Biochemist: The target is an ImmA/IrrE family metallo-endopeptidase from Nocardioidaceae: MTRDRLMEVFNHCADLGIEVEWAHLGEYVRGGYEWRSGRIYLSLLLTAAQAVSTLVHELGHHKFGDRCTDPIAERRAWEYGAAFLINPEEYREAERLVGHHASALAIELGVTPKLIEAWRRWWQTRGHLLTDLQLGAGEGQ

The starting design is a 67-residue minibinder: REFLDYRGARISEVAESLILRFGEEVEVVEEGLVVRARFSPRLISTIRVPKSYAGPEALLRRLRALQ

The two are predicted to dock like this:
Amino acid sequence: MTRDRLMEVFNHCADLGIEVEWAHLGEYVRGGYEWRSGRIYLSLLLTAAQAVSTLVHELGHHKFGDRCTDPIAERRAWEYGAAFLINPEEYREAERLVGHHASALAIELGVTPKLIEAWRRWWQTRGHLLTDLQLGAGEGQ
Amino acid sequence: REFLDYRGARISEVAESLILRFGEEVEVVEEGLVVRARFSPRLISTIRVPKSYAGPEALLRRLRALQ
Repeated sequence: MTRDRLMEVFNHCADLGIEVEWAHLGEYVRGGYEWRSGRIYLSLLLTAAQAVSTLVHELGHHKFGDRCTDPIAERRAWEYGAAFLINPEEYREAERLVGHHASALAIELGVTPKLIEAWRRWWQTRGHLLTDLQLGAGEGQ
Repeated sequence: REFLDYRGARISEVAESLILRFGEEVEVVEEGLVVRARFSPRLISTIRVPKSYAGPEALLRRLRALQ
């Protein structure tokens, strides 16, 4: 019944040939992306919501080929991960069920509040425009 | 925010669940155990369990069985 988001992302990683390794990463590190190998690291200590949210964030770094962590690259990776994981229909239904607060939405969707915040930024700047383009069936300009 | 403990007395329930449900083999190395977990025919993930891990008996039993 409940969607297994973490396994869905693992299957996507397999399709792309991305290795995921779970290890102790240091005191306050949740995950990492190693540019040279393309490998993603996840902390052994993550909750399920943290694990899936961190994994899609690191997948964003893989998507854009990020080598270093500047603020633009970080924001882009978070927005990519959020958009990848949560489609607009799922978000709208969660909002109907539990309201607008990021913490409540995070619990409902099985992610972190930070990923919810990234999703809202993505939706406000890019996501609704892509939906409009799909509905128009055109290559709008 | 979470406080991580480097003493390695525990790992999260999600990591433990991956080992219990999908663990396929274990390699003993100097720093601990390397567990291969198979989620699909094409995906094997690596879980590096530290030497200091003192997990629940069910998990320790599973790790021994995989060796």

Where do they meet?

Structural biologist: Binder strand 3 pairs with the target strand running from Val20 to Ala23. On one side, a target helix presents Met7, Phe10, Ala14 and Asp15. On the other, a target loop carrying Leu44, Leu45 and Leu46 meets binder Ile11 and Ser12. All the structures and outcomes here are computed predictions, untested by experiment.

Biochemist: Each step edits the best design so far, which we call the reference. What does R48G do?

Structural biologist: It is predicted to destabilize the complex severely. Binder Arg48, in strand 3, lies against target Glu21 and Ala23, forms a salt bridge with Glu21, and shares a backbone hydrogen bond with Trp22. With glycine, no reliable binding arrangement emerges, probably because the side-chain contacts vanish and the strand becomes more flexible.

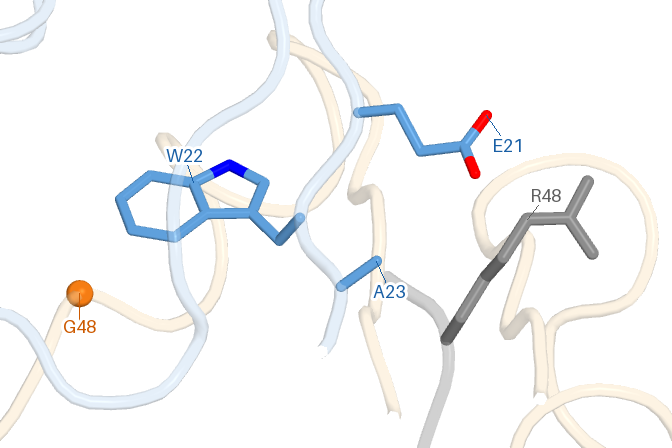
R48G laid onto the reference pose, with the old residue in gray, the new in orange, and target Glu21, Trp22 and Ala23 in blue. In every panel, a dashed line is a polar contact in that particular model; the description keeps to bonds found in a majority of the models.

Biochemist: And T46H, in the same strand?

Structural biologist: The calculation disfavors it. Binder Thr46 pairs its backbone with target Val20 and Trp22 and rests against Glu21, whereas the histidine variant cannot be placed with confidence. Threonine's beta-branched side chain suits strands, so it may help maintain that pairing.

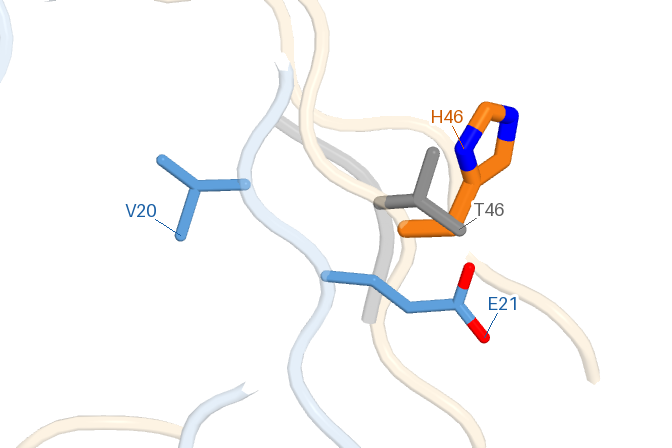
T46H beside target Val20 and Glu21.

Biochemist: What about I11V+T46W?

Structural biologist: That pair is disfavored too. Valine shortens binder Ile11, which touches target Leu44, while tryptophan puts a bulky ring in the paired strand. The binding mode becomes uncertain. Losing the beta-branched threonine could explain both this step and the previous one, but neither edit is isolated here.

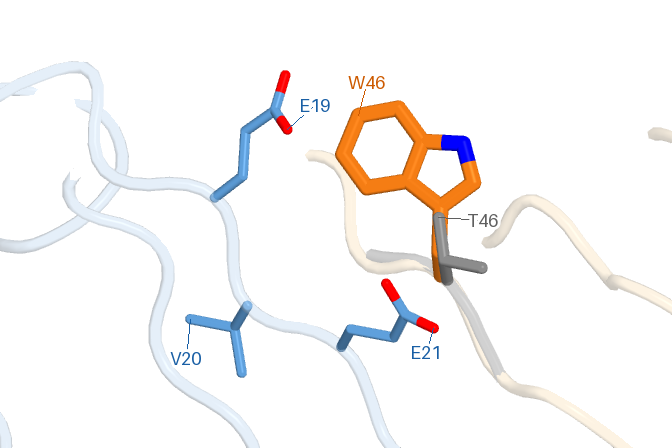
T46W with target Glu19, Val20 and Glu21.

Biochemist: How does L4H+R10E fare?

Structural biologist: Predicted stability is essentially unchanged, so the reference stays. Binder loop residues Leu4 and Arg10 only graze target Leu45. Afterward, His4 has no lasting target contact and Glu10 makes a backbone hydrogen bond to target His24, with no net benefit.

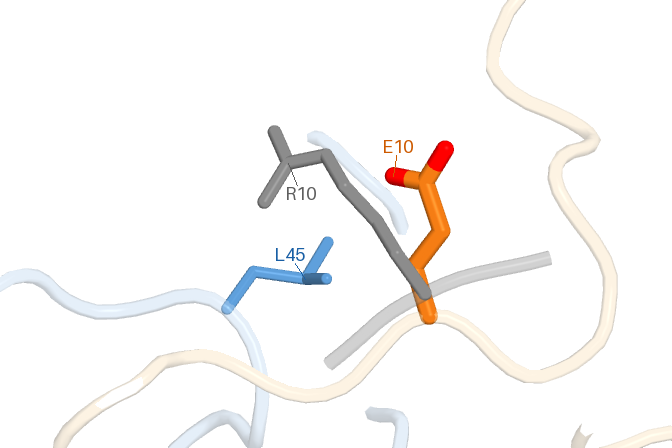
R10E near target Leu45.

Biochemist: What happens with S12W?

Structural biologist: It is strongly disfavored by the calculation. Binder Ser12 nestles against target Leu45 and Leu46, pairs backbone to backbone with Leu44, and also hydrogen-bonds to the main chain of Leu44 and Leu46. The tryptophan variant finds no convincing fit. Its ring lacks serine's hydroxyl and is probably too large for this close meeting of loops.

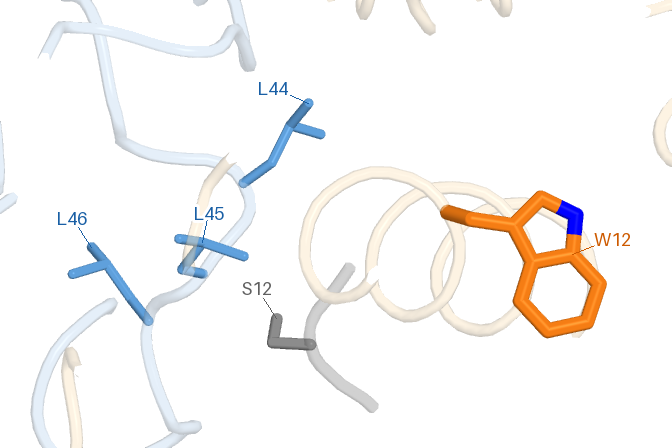
S12W laid onto the reference pose, with target Leu44, Leu45 and Leu46.

Biochemist: And E2L, near the binder's N terminus?

Structural biologist: That edit is predicted to destabilize the complex. Replacing this loop's charged Glu2 with hydrophobic leucine leaves the binder's placement uncertain. Glu2 has no persistent partner on the target, so the contacts don't explain it.

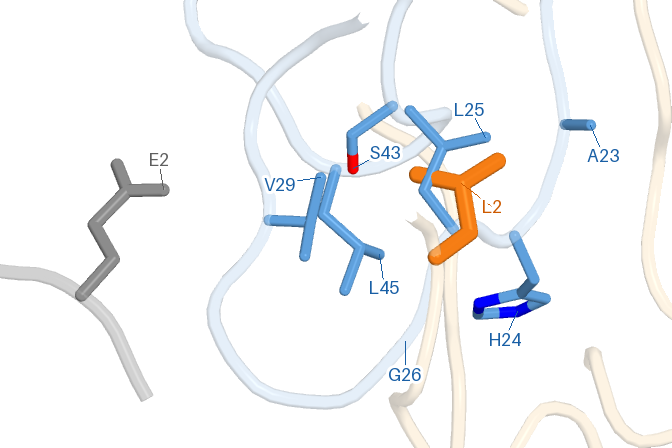
E2L laid onto the reference pose, with target residues including His24, Leu25 and Leu45.

Biochemist: What does Y6Q do?

Structural biologist: The calculation is indifferent to it, and it isn't kept. Neither the aromatic tyrosine nor the polar glutamine engages the target steadily from this binder loop.

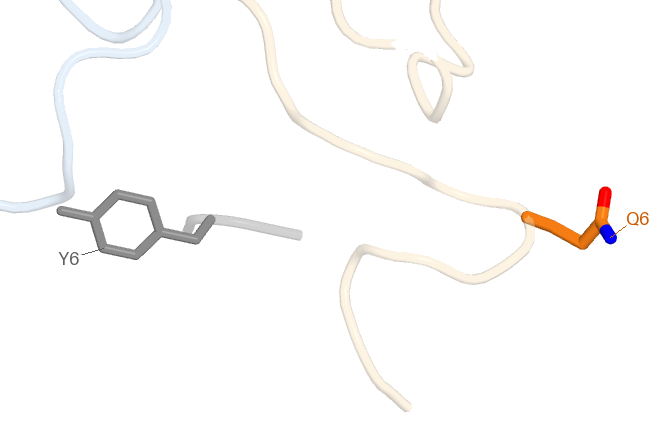
Y6Q, with the old binder laid onto the new pose and no target residue close enough to draw.

Biochemist: What about R10E by itself?

Structural biologist: Alone, it is disfavored. Binder Arg10 merely brushes target Leu45, yet reversing its charge leaves no dependable pose. Since the same edit is neutral alongside L4H, the histidine may compensate, though the contacts don't show how.

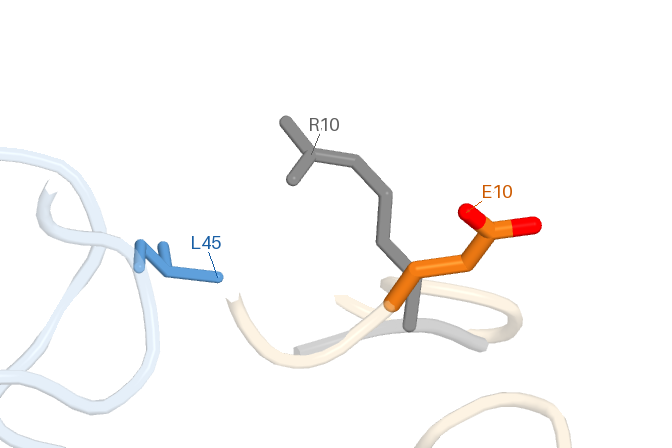
R10E as a single edit, beside target Leu45.

Biochemist: And R10S+L43F?

Structural biologist: Together they are predicted to stabilize the complex greatly, and this becomes the reference. Binder Leu43, in strand 3, rests on target Phe10 and Ala14. Phenylalanine keeps those contacts and also reaches Cys13 and Val20. Binder Ser10 skims target Leu45 as arginine does, while binder Val14 trades target Trp22 for Thr47. Better filling of the hydrophobic space between the target's helix and strand is a plausible cause, but the credit belongs to the pair.

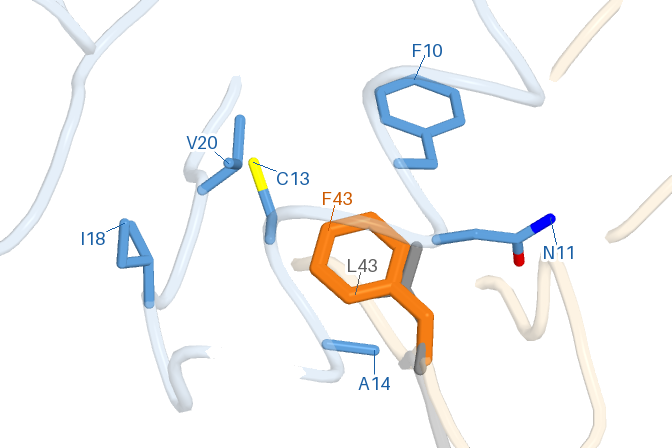
L43F among target Phe10, Cys13, Ala14 and Val20.

Biochemist: From that reference, what does R62I do?

Structural biologist: A large destabilization is predicted. Binder Arg62 sits in helix 2 with no sustained target contact, yet the variant has no well-defined placement. The interface offers no explanation, although exchanging a charged, helix-friendly residue for a beta-branched hydrophobic one might disturb the binder itself.

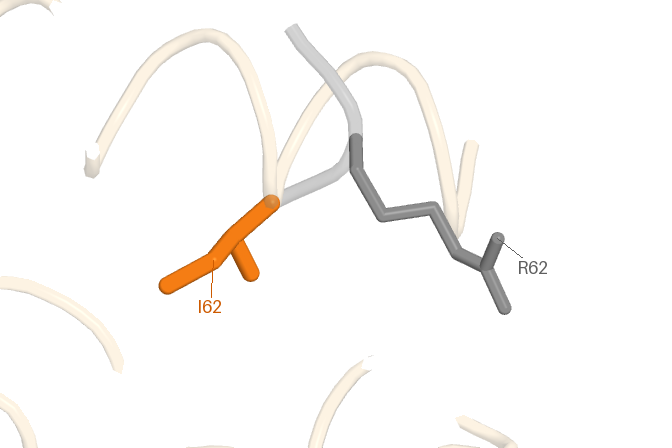
R62I, with no target residue near enough to draw.

Biochemist: How about R42K?

Structural biologist: The calculation strongly disfavors it. Binder Arg42, in the loop before strand 3, forms a salt bridge with target Asp15. Lysine keeps that bridge and adds packing against Asn11 and Ala14, but the binder shifts, and its Ser12 loses the hydrogen bonds to target Leu44 and the contact with Leu45. Positive charge alone seems insufficient, so arginine's reach or shape may matter.

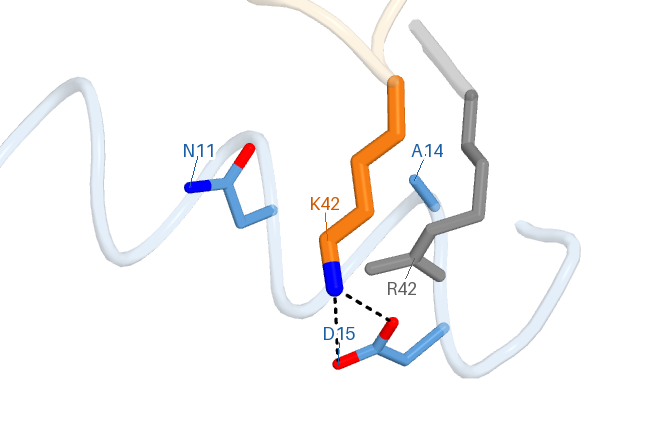
R42K with target Asn11, Ala14 and Asp15.

Biochemist: What comes of S45T?

Structural biologist: It is favored by the calculation and carried forward. In the reference, Ser45 of binder strand 3 hydrogen-bonds to the backbone of target Val20. Threonine retains that bond, and both hydrogen-bonds to and leans against target Trp22. Binder Val14 returns from target Thr47 to Trp22, and binder Leu18 picks up target Phe10. The likely advantage is an added methyl group for packing with the hydroxyl preserved.

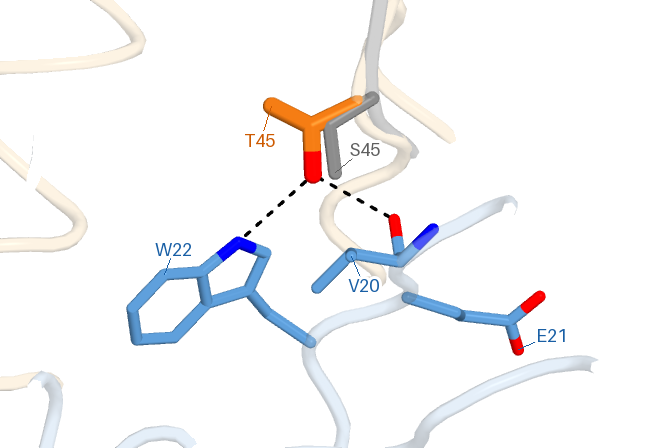
S45T alongside target Val20, Glu21 and Trp22.

Biochemist: And F39V?

Structural biologist: This edit is predicted to stabilize the complex, so it joins the reference. In binder strand 2, valine contacts target Met7 and Phe10 just as phenylalanine does. Unchanged partners don't explain the gain, but a smaller, strand-friendly side chain may fit more comfortably against the target helix.

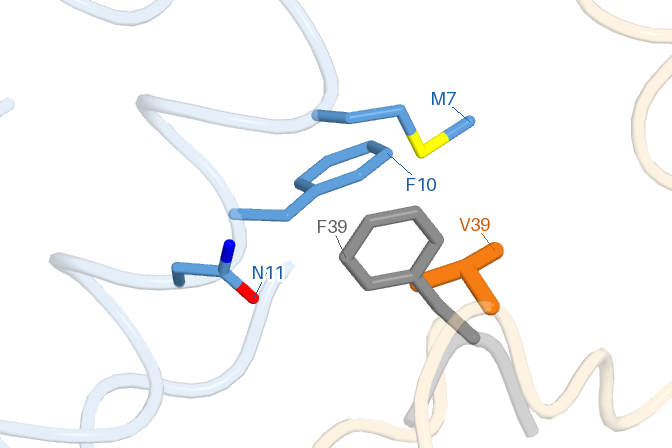
F39V facing target Met7, Phe10 and Asn11.

Biochemist: What does V49A do?

Structural biologist: It is heavily disfavored. Binder Val49, in strand 3, makes no consistent target contact. Alanine just brushes target Leu44, but the binder moves, and Leu44 loses its packing with binder Ile11 and its hydrogen bonds with binder Ser12. Valine may support the binder structure that positions those residues.

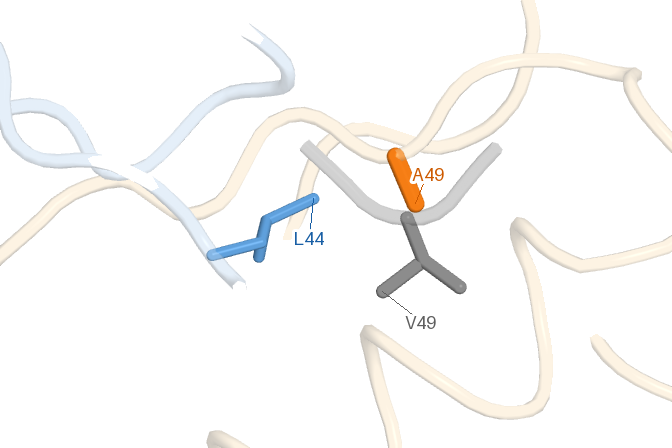
V49A near target Leu44.

Biochemist: What about Y53P+R62I?

Structural biologist: The combination is predicted to destabilize the complex sharply. Binder loop position 53 has no steady target partner as tyrosine or proline. Ile62, unlike the arginine, settles against target Trp22 and Leu44 in a displaced pose. Binder Ser40 now touches target Met7, and binder Pro50 and Arg61 engage target Leu44, which loses its contacts with binder Ile11 and Ser12. The new hydrophobic surface may encourage a poorer arrangement. R62I is also strongly disfavored alone, while proline's share is unknown.

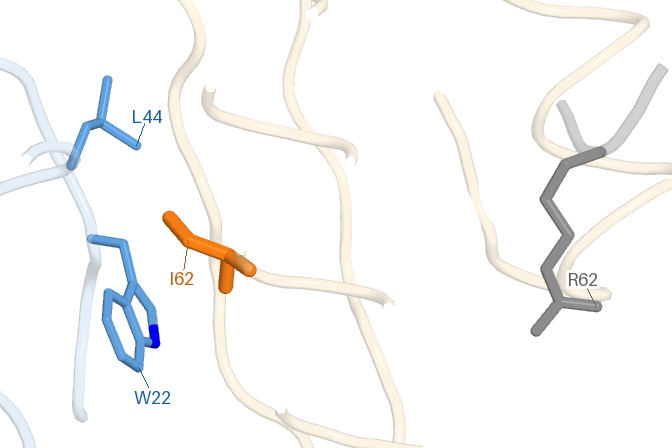
R62I with target Trp22 and Leu44, the old binder laid onto the new pose.

Biochemist: And S40T+A65I?

Structural biologist: The calculation disfavors it by a wide margin. Binder Ser40, in strand 2, hardly reaches target Asn11, whereas threonine hydrogen-bonds to it and packs against both it and Met7. In binder helix 2, Ala65 has no regular target partner, but isoleucine meets target Val29. Binder Arg42 also gains contact with target Asn11. However, the binder shifts, and its Ile11 and Ser12 again let go of target Leu44. That loss seems to outweigh the additions, though neither edit can be blamed individually.

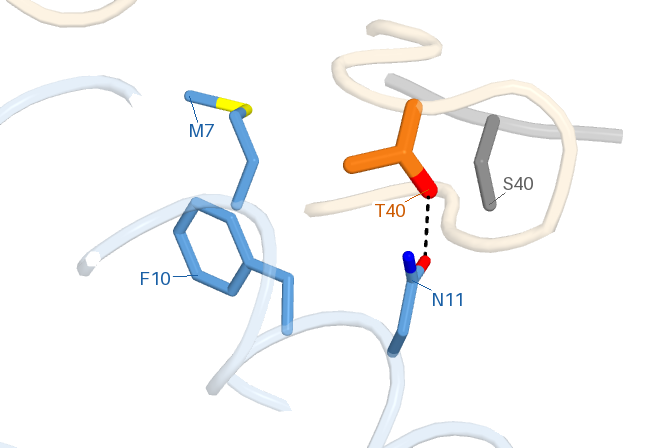
S40T with target Met7, Phe10 and Asn11.

Biochemist: Which design comes out best overall?

Structural biologist: The one carrying R10S+F39V+L43F+S45T. The calculation strongly favors it over the start, and its interface is predicted with confidence: REFLDYRGASISEVAESLILRFGEEVEVVEEGLVVRARVSPRFITTIRVPKSYAGPEALLRRLRALQ

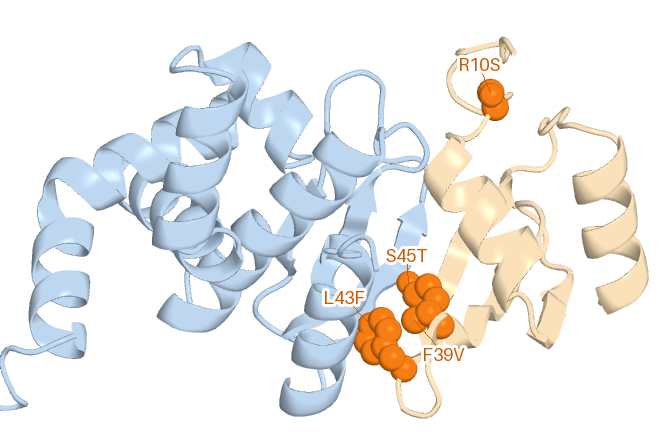
The final complex, with the target in pale blue, the binder in pale orange, and side chains that differ from the start as orange spheres.

Biochemist: So what does this target want from a binder?

Structural biologist: The predictions favor a binder strand paired along target Val20 to Ala23, with threonines at binder positions 45 and 46 and Arg48 facing target Glu21. Binder Val14, Leu18 and Ile47 supply hydrophobic packing around target Trp22. Against the target helix, the favored design has a compact valine at 39, an aromatic ring at 43 (assessed only together with Ser10), and arginine rather than lysine at 42 for target Asp15. At the target's Leu44 loop, it has hydrophobic Ile11 and small, hydrogen-bonding Ser12.

In the binder, the predictions argue against bulky rings at 12 or 46, glycine at 48, and assuming that Glu2, Val49 or Arg62 can change freely because they lack target contacts. They also disfavor gaining contacts at the expense of that loop: every shifted pose that breaks the hydrogen bonds between binder Ser12 and target Leu44 is predicted to be much less stable.